Tuning a nanobody against a Streptomyces anti-sigma factor antagonist

The target is an anti-sigma factor antagonist from Streptomyces, possibly just one domain of the full protein. The site is a largely hydrophobic stretch of helices, bordered by loops and several acidic side chains.

Target sequence: MPPHHGARPRPLPSEQTAATADISVVSLHGAIDHHTVDDLSDTLLFPRGTAAARTVINLSAVTFIDSSGINAFITAHHAAQRAGGWLRLAGPIEPVLRVIQIVGLDEIMGCYPSTRRALAA

Starting nanobody: QVQLVESGGGLVQAGGTLKLSCAASGSISNILAMAWYRQAPGKQRELVASITFIGIARYADSVKGRFTISKDNAENTLYLRMNSLKPEDTAVYYCKAYNGDDRELAAYWGQGTQVTVSS

Computed backbone of the complex, before any changes:
Amino acid sequence: MPPHHGARPRPLPSEQTAATADISVVSLHGAIDHHTVDDLSDTLLFPRGTAAARTVINLSAVTFIDSSGINAFITAHHAAQRAGGWLRLAGPIEPVLRVIQIVGLDEIMGCYPSTRRALAA
Amino acid sequence: QVQLVESGGGLVQAGGTLKLSCAASGSISNILAMAWYRQAPGKQRELVASITFIGIARYADSVKGRFTISKDNAENTLYLRMNSLKPEDTAVYYCKAYNGDDRELAAYWGQGTQVTVSS
């Protein structure tokens, strides 16, 4: 944005927990847009520890998503597939779910009404 | 603010081909999906085809196999190639875009282009 400096990417607050030895849950907070998407990508592609390539993304505290965020999830989905795993989306609130459905992201990867449902899939 | 301008309509004989274009301009960095709708005289506007920015295309049953939707992302132009045209395809064709920039998913419409298929 400023011509003299690259803007620092804004953090997208996240937390990661192991749901099982093989499955991680990543809970995201706030807006996923071009300001936060680089931080999101780092979180999705470089998970902490030796977590398996099986991840549930808890979207219940995500308030907004744009095309950059959708692209980041697609990239992470393909990375998970290459590693023999998967990426599943969970709990999007109505405005976010509508974006997911309009773009057809739910035709690419599983999208579930809750983290519990995504884990049981 | 998204502006959509359709072109490529005209008069064509049954069995013929037309290609419609819809040029998008303005705040177009976050267009999530685009679509073609049509409205024949005395009828309600109906979806013809849609394509999402990730490339998923959908078609009304009445045009499947005859129409092809596509988008040139570099030119931000939506296309509808219409083959095997029938008199029933006669309508004003409208371009629609869903823009996600505004935190509320906003839809924009073009002014329309007339397609007339004579028997």
């Amino acid at each position: 944005m400023p011509p003299h400096h690259g803007a620092r990417p804004r953090p997208l607050p996240s937390e990661q927990t192991a749901a099982t030895a093989d499955i991680s849950v990543v809970s995201l907070h706030g807006a996923i847009d071009h300001h936060t998407v680089d931080d999101l990508s780092d979180t999705l592609l470089f998970p902490r520890g030796t977590a398996a390539a099986r991840t549930v993304i808890n979207l219940s505290a995500v308030t907004f998503i744009d095309s950059s965020g959708i692209n980041a999830f697609i990239t992470a989905h393909h990375a998970a597939q290459r590693a023999g795993g998967w990426l599943r989306l969970a709990g999007p609130i109505e405005p976010v779910l509508r974006v997911i459905q309009i773009v057809g992201l739910d035709e690419i990867m599983g999208c579930y009404p809750s983290t519990r449902r995504a884990l049981a899939a | 603010q998204v502006q959509l301008v359709e072109s490529g309509g005209g008069l064509v004989q049954a069995g013929g081909t037309l290609k419609l274009s819809c040029a998008a301009s303005g705040s177009i960095s976050n267009i999530l999906a685009m679509a073609w709708y049509r409205q024949a005289p005395g009828k309600q506007r109906e979806l013809v085809a849609s394509i999402t920015f990730i490339g998923i295309a959908r078609y009304a049953d009445s045009v499947k196999g005859r129409f092809t939707i596509s988008k040139d992302n570099a030119e931000n132009t939506l296309y509808l190639r219409m083959n095997s045209l029938k008199p029933e395809d006669t309508a004003v064709y409208y371009c629609k875009a869903y823009n996600g920039d505004d935190r509320e998913l906003a839809a924009y419409w073009g002014q329309g282009t007339q397609v007339t298929v004579s028997s």

Residues are numbered sequentially along each chain, with no antibody numbering scheme. All the structures and binding effects here are computed, and none is measured.

At the start, the nanobody's CDR1 and CDR2 loops cover the target's surface around Ser67, Ile70 and Val103 and reach out to its Glu107. CDR3 lies against target Phe64, Arg98 and Ile102. Each step mutates the nanobody and compares the result with the baseline, the best design so far.

Would R58Y/R103T count as affinity maturation? No, predicted affinity erodes sharply. Arg58 in CDR2 forms a salt bridge with target Glu107, and Arg103 in CDR3 rests on target Phe64. Neither replacement finds a lasting partner, and the binder's Phe53 also loses target Asn71. Tyrosine has no positive charge to offer and threonine has little reach, so either could contribute.

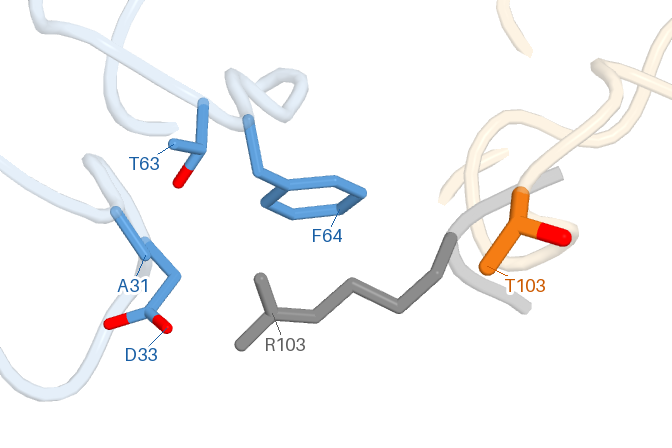
R103T near target Asp33 and Phe64, with the old side chain in gray, the new one in orange and target residues in blue. In every panel, a dashed line is a polar contact in that particular model; only those that persist from model to model count as bonds in the text.

Is L105I an upgrade or a downgrade? Neither, as predicted binding stays about level. In CDR3, isoleucine keeps leucine's contacts with target Arg98 and Ile102 and adds Val99, while the binder's Leu32 picks up target Ile102. This spot seems to accept either hydrophobic shape, and the baseline keeps leucine.

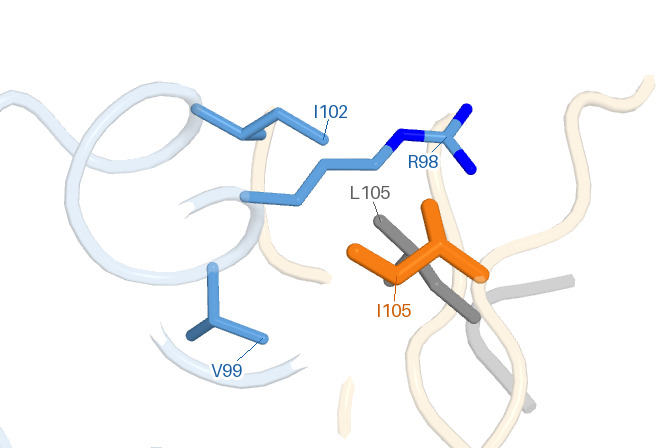
L105I beside target Arg98, Val99 and Ile102.

Does A33G/I56V/R58E/G100I raise binding? No, it lowers predicted binding by a wide margin. Glu58 puts a negative charge beside target Glu107, turning a salt bridge into a likely repulsion. Nearby, Val56 only grazes that glutamate, whereas Ile56 lay against both it and target Gly104. Gly33 in CDR1 brushes target Ile102 much as alanine did, and Ile100 in CDR3 gains target Phe64 and Asp66. The charge reversal is the obvious suspect, though it is not tested alone.

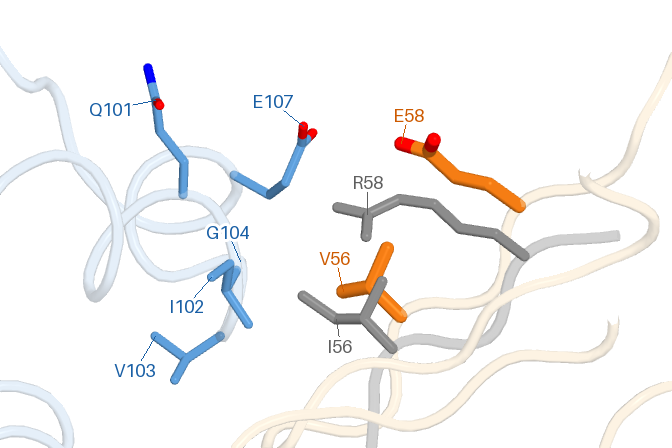
I56V and R58E near target Gly104 and Glu107.

Does the I56P/R58L variant bind more or less tightly than the baseline? Much less tightly, by prediction, and the model cannot place it with any certainty. Leucine cannot pair with target Glu107 as arginine does, and proline may distort CDR2 where it passes target Gly104. Without a dependable structure, both explanations remain guesses.

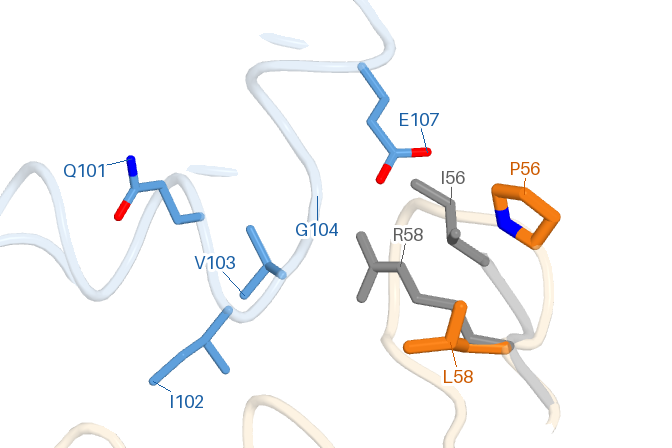
I56P and R58L, laid onto the earlier design's pose, near target Gly104 and Glu107.

Would L32T compromise the binder's hold? Yes, the predicted hold is far weaker, and no reliable binding arrangement emerges. Leu32 in CDR1 normally sits among target Ser67, Val99 and Val103. Threonine is shorter and more polar, so it probably fills this greasy space poorly. As the only mutation, it marks position 32 as sensitive.

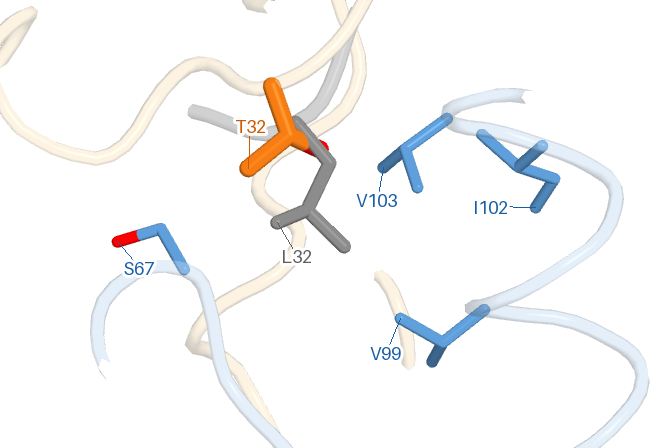
L32T among target Ser67, Val99, Ile102 and Val103.

Does I56V/R103Y mature affinity? No, computed affinity falls. Val56, one carbon smaller than isoleucine, keeps target Gly104 but lets go of Glu107. Tyr103 leans on target Phe64 as arginine did, with no new partner. The binder's Asn30 also loses its hydrogen bond to the backbone of target Ser67, so these small losses may add up.

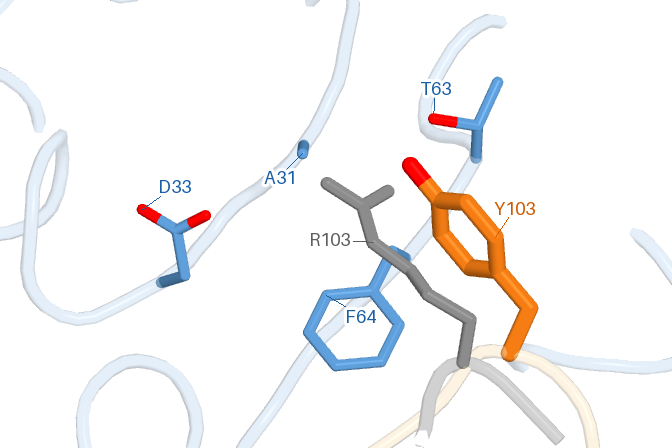
R103Y near target Ala31, Asp33 and Phe64.

For binding, is L32V/F53S a move up or down? A long way down in the prediction, with no trustworthy model of the complex. Both mutations shrink side chains at the center of the interface. Leu32 covers the target's Val99 and Val103, while Phe53 in CDR2 spans its Ser67, Ile70, Asn71 and Val103. Valine and serine probably leave too much of this surface uncovered.

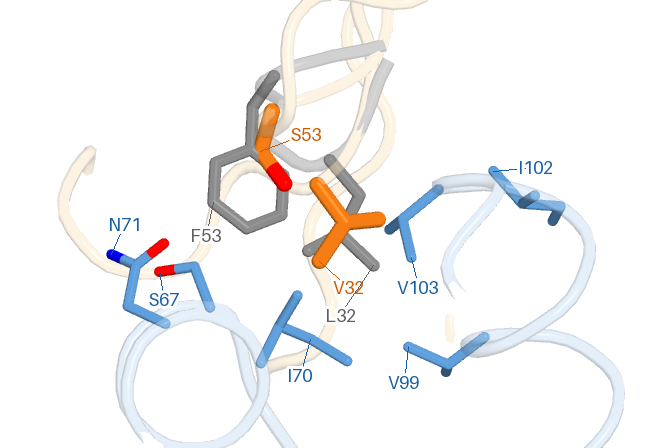
L32V and F53S facing target Ser67, Ile70, Val99 and Val103.

Does G100T strengthen binding? It does in the model, and this variant becomes the baseline. Gly100 in CDR3 has no side chain and hardly reaches target Phe64, whereas threonine settles against it. The gain plausibly comes from covering more of the aromatic ring, and perhaps from making the loop less flexible.

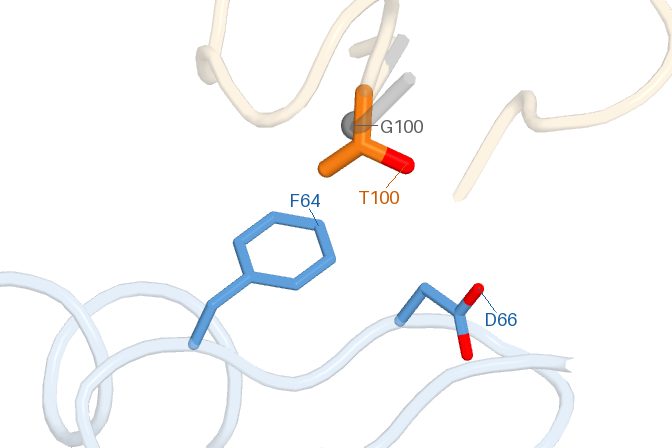
G100T beside target Phe64 and Asp66.

Is N30D/F53L/R58H/L105F a tighter or a looser binder? It is predicted to be far looser. In CDR1, Asn30 trades its hydrogen bond with target Ser67 for an aspartate close to the like-charged target Asp66. His58, shorter than arginine and mostly neutral, only skims target Glu107. The hydrophobic swaps change less: Leu53 keeps the old contacts except target Asn71, and Phe105 keeps target Arg98 and Ile102. The charge changes look the likelier cause, and the baseline stays put.

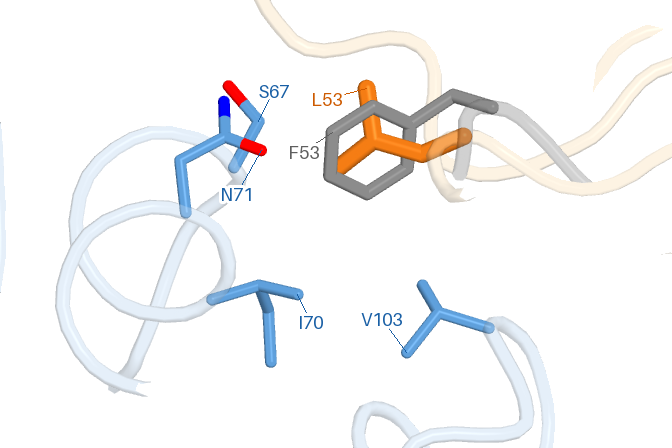
F53L near target Ser67, Ile70, Asn71 and Val103.

Would T52V loosen the nanobody's grip? Yes, the modelled grip weakens greatly. Thr52 in CDR2 touches target Val103 and hydrogen bonds to its backbone. Valine has nearly the same shape and keeps the touch, but has no hydroxyl to make the bond. The binder's Ile56 also slips off target Gly104, which suggests that the bond helps position the loop.

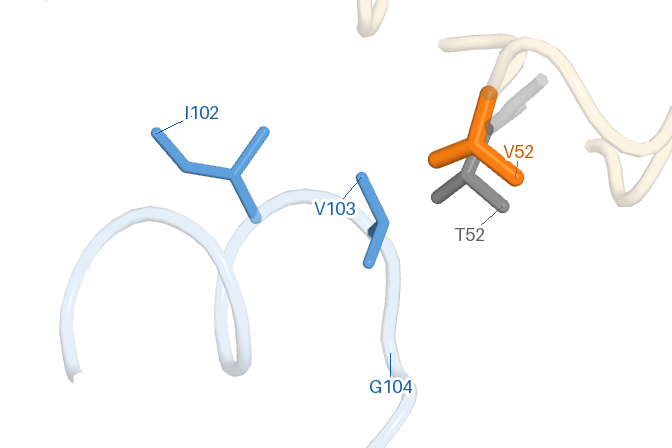
T52V next to target Ile102, Val103 and Gly104.

Would R103W improve affinity? No, predicted affinity is essentially flat. In the current baseline, Arg103 rests on target Phe64 and also forms a salt bridge with target Asp33. Tryptophan keeps Phe64 and exchanges the bridge for contact with target Ala31. Extra hydrophobic contact seems to offset the lost charge pair, and arginine stays.

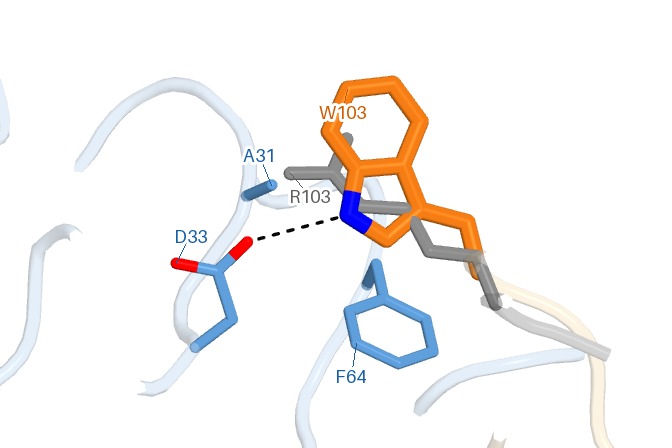
R103W near target Ala31, Asp33 and Phe64.

Is T52S/F53M an upgrade or a downgrade? A predicted upgrade, and both mutations enter the baseline. Ser52 keeps the hydroxyl that valine lacked, along with the hydrogen bond to the backbone of target Val103. Met53 gives up target Asn71 but still covers Ser67, Ile70 and Val103. Flexible methionine may fit better than a rigid ring, but the contacts do not explain the gain or show which mutation provides it.

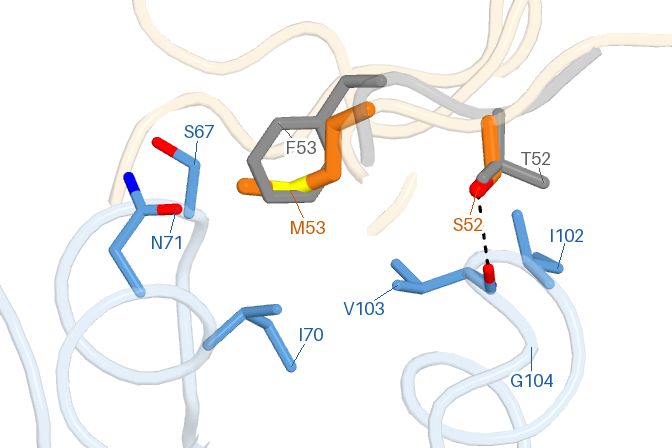
T52S and F53M near target Ser67, Ile70 and Val103.

Does S52Y/M53N/T100Y/L105Y raise binding? No, computed binding drops steeply, and the nanobody shifts on the target. Tyr52 trades the bond to target Val103 for hydrogen bonds to target Asn71 and the Ser67 backbone, while polar Asn53 holds none of methionine's contacts. Tyr100 adds target Asp66, and Tyr105 leaves target Arg98 and Ile102 for the area around Phe64, Pro95 and Val99. The binder's Leu32 and Ile54 lose target Val103 and Ile74, respectively. The new contacts apparently cannot make up for a disturbed hydrophobic center.

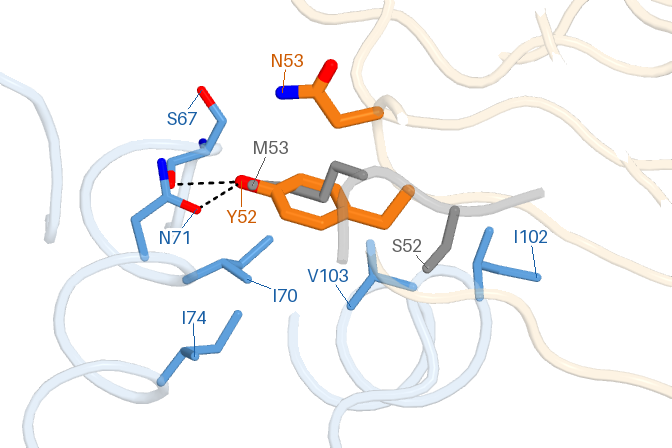
S52Y and M53N near target Ser67, Ile70, Asn71 and Val103.

Does the E104L variant bind more or less tightly? About equally, according to the prediction. This CDR3 position makes only glancing contact with target Phe64 as either glutamate or leucine, so its chemistry probably matters little. The binder's Arg58 gains a hydrogen bond to the backbone of target Gln101 without evident benefit, and the baseline is unchanged.

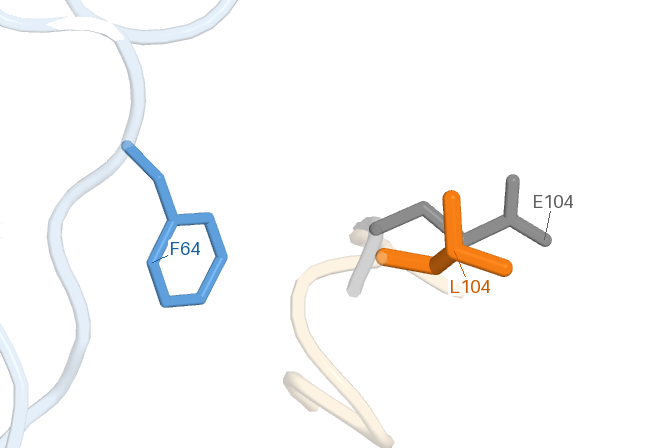
E104L near target Phe64.

Would S29Q/I56H/Y98I/R103P compromise the hold? Yes, severely in the model. His56 hydrogen bonds to target Glu107 but gives up isoleucine's contacts with target Gly104 and Ile108. Pro103 loses even the faint touch that arginine now has with target Phe64. Ile98 in CDR3 still meets target Ile102 as tyrosine did, and Gln29 in CDR1 turns a light contact with target Ser67 into a hydrogen bond from its own backbone. Lost packing or a proline-strained CDR3 could outweigh the new bonds.

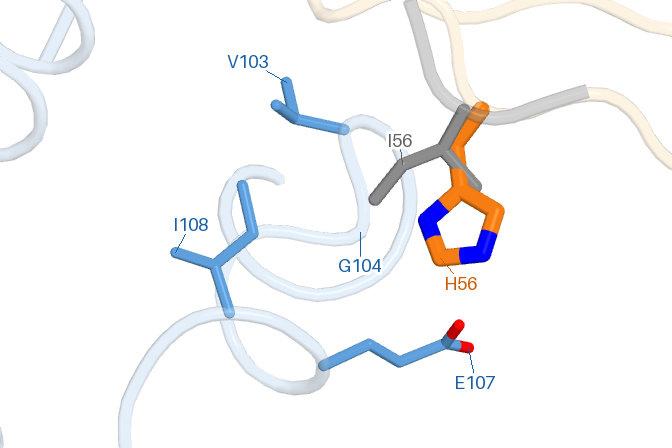
I56H beside target Gly104, Glu107 and Ile108.

Would I56V/R103Y/A106P/A107D count as affinity maturation? Yes, predicted affinity rises, and all four mutations join the baseline. Tyr103 now lies against target Ala31, Asp33 and Phe64 and hydrogen bonds to Asp33, a good match for a ring tipped with a hydroxyl. Val56 keeps only target Gly104. Elsewhere, the binder's Leu32 gains target Ile102, Thr100 gains target Asp66 and Arg58 bonds to the target's Gln101 backbone, while Asn30 and Leu105 lose a bond to target Ser67 and contact with target Ile102, respectively.

Pro106 and Asp107, like the alanines they replace, make no persistent contact with the target, though they may shape CDR3. I56V/R103Y lowered predicted binding on the starting design, so the surrounding sequence seems to matter, and no single mutation can take the credit.

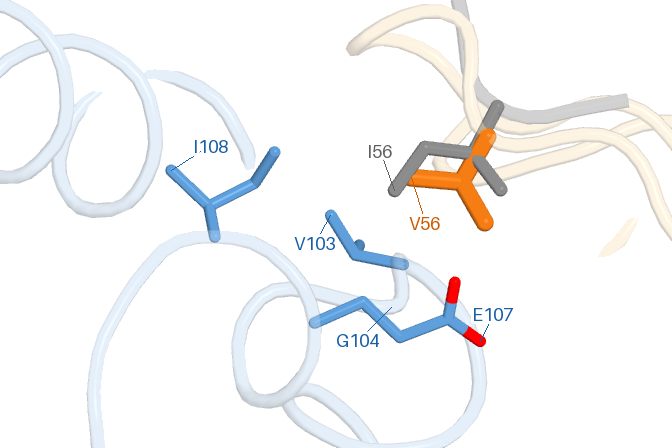
I56V near target Gly104, Glu107 and Ile108.

Is A33V/R58Y a move up or down? Far down for predicted binding. Val33 makes fuller contact with target Ile102 than alanine does, but the binder's Leu32 loses that same residue. Tyr58 keeps neither the salt bridge to target Glu107 nor the bond to the Gln101 backbone, and the binder's Tyr103 loses target Ala31 and its bond to Asp33. Losing Arg58 is again a likely cause, though crowding by valine may contribute.

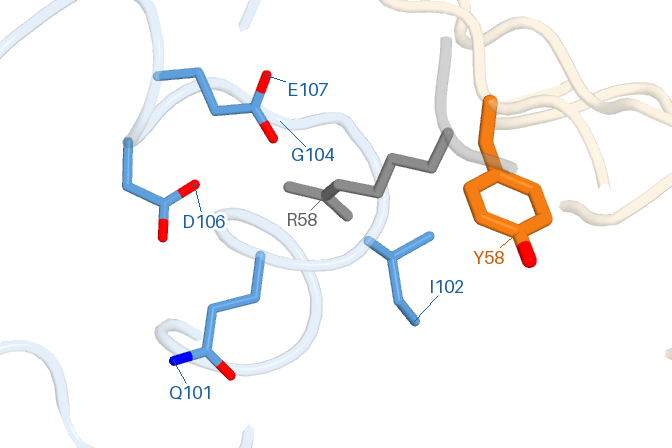
R58Y near target Gln101 and Glu107.

Does L32Y/I54K/V56S/Y98F strengthen binding? No, predicted binding is much weaker, and the nanobody sits differently. Tyr32 keeps target Ser67 but abandons Val99, Ile102 and Val103. In CDR2, Ile54 had nestled among target Ile74, Val103, Leu105 and Ile108, whereas charged Lys54 lies against target Glu107. Ser56 leaves target Gly104 to bond with that glutamate, and Ser52 also turns to it, losing target Val103. Phe98 adds target Val103 to its Ile102 contact, but the bulkier and more polar replacements seem to pull the binder off its hydrophobic footing.

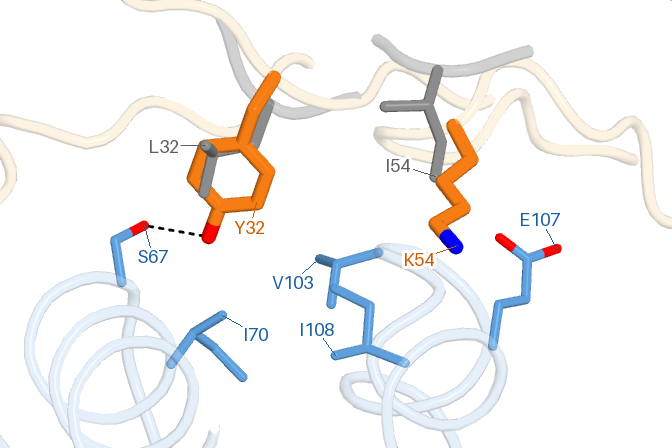
L32Y and I54K, with the old binder laid onto the new pose, near target Ser67, Val103, Glu107 and Ile108.

The best design overall carries T52S/F53M/I56V/G100T/R103Y/A106P/A107D. It is predicted to bind far better than the starting nanobody, and its interface is modelled with confidence.

Final nanobody: QVQLVESGGGLVQAGGTLKLSCAASGSISNILAMAWYRQAPGKQRELVASISMIGVARYADSVKGRFTISKDNAENTLYLRMNSLKPEDTAVYYCKAYNTDDYELPDYWGQGTQVTVSS

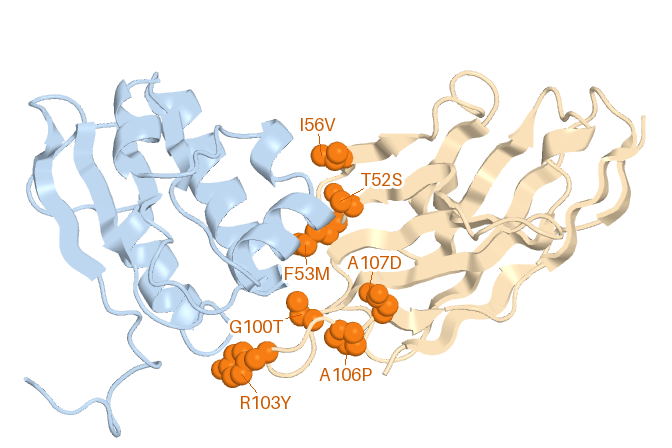
The whole final complex, with the target in pale blue, the binder in pale orange and side chains that differ from the start as orange spheres.

So what does this target want? The predictions favor hydrophobic cover around its Val103, supplied by the binder's Leu32, Met53 and Ile54, with Tyr98 on target Ile102 and an aliphatic residue at binder position 105 near target Arg98 and Val99. They favor a small hydroxyl side chain at binder position 52 to bond with the target's Val103 backbone. They also favor arginine at 58, opposite target Glu107: every variant that replaces it fares far worse, although always alongside other mutations. Around target Phe64, threonine at binder position 100 helps, and tyrosine at 103 fits in the final context.

The predictions argue against shrinking or greatly enlarging the binder's Leu32, removing the hydroxyl at 52, putting polar residues at 53 or 54, and placing acidic side chains beside target Asp66 or Glu107. Only the cases against threonine at 32 and valine at 52 rest on single mutations, so the other warnings are less certain.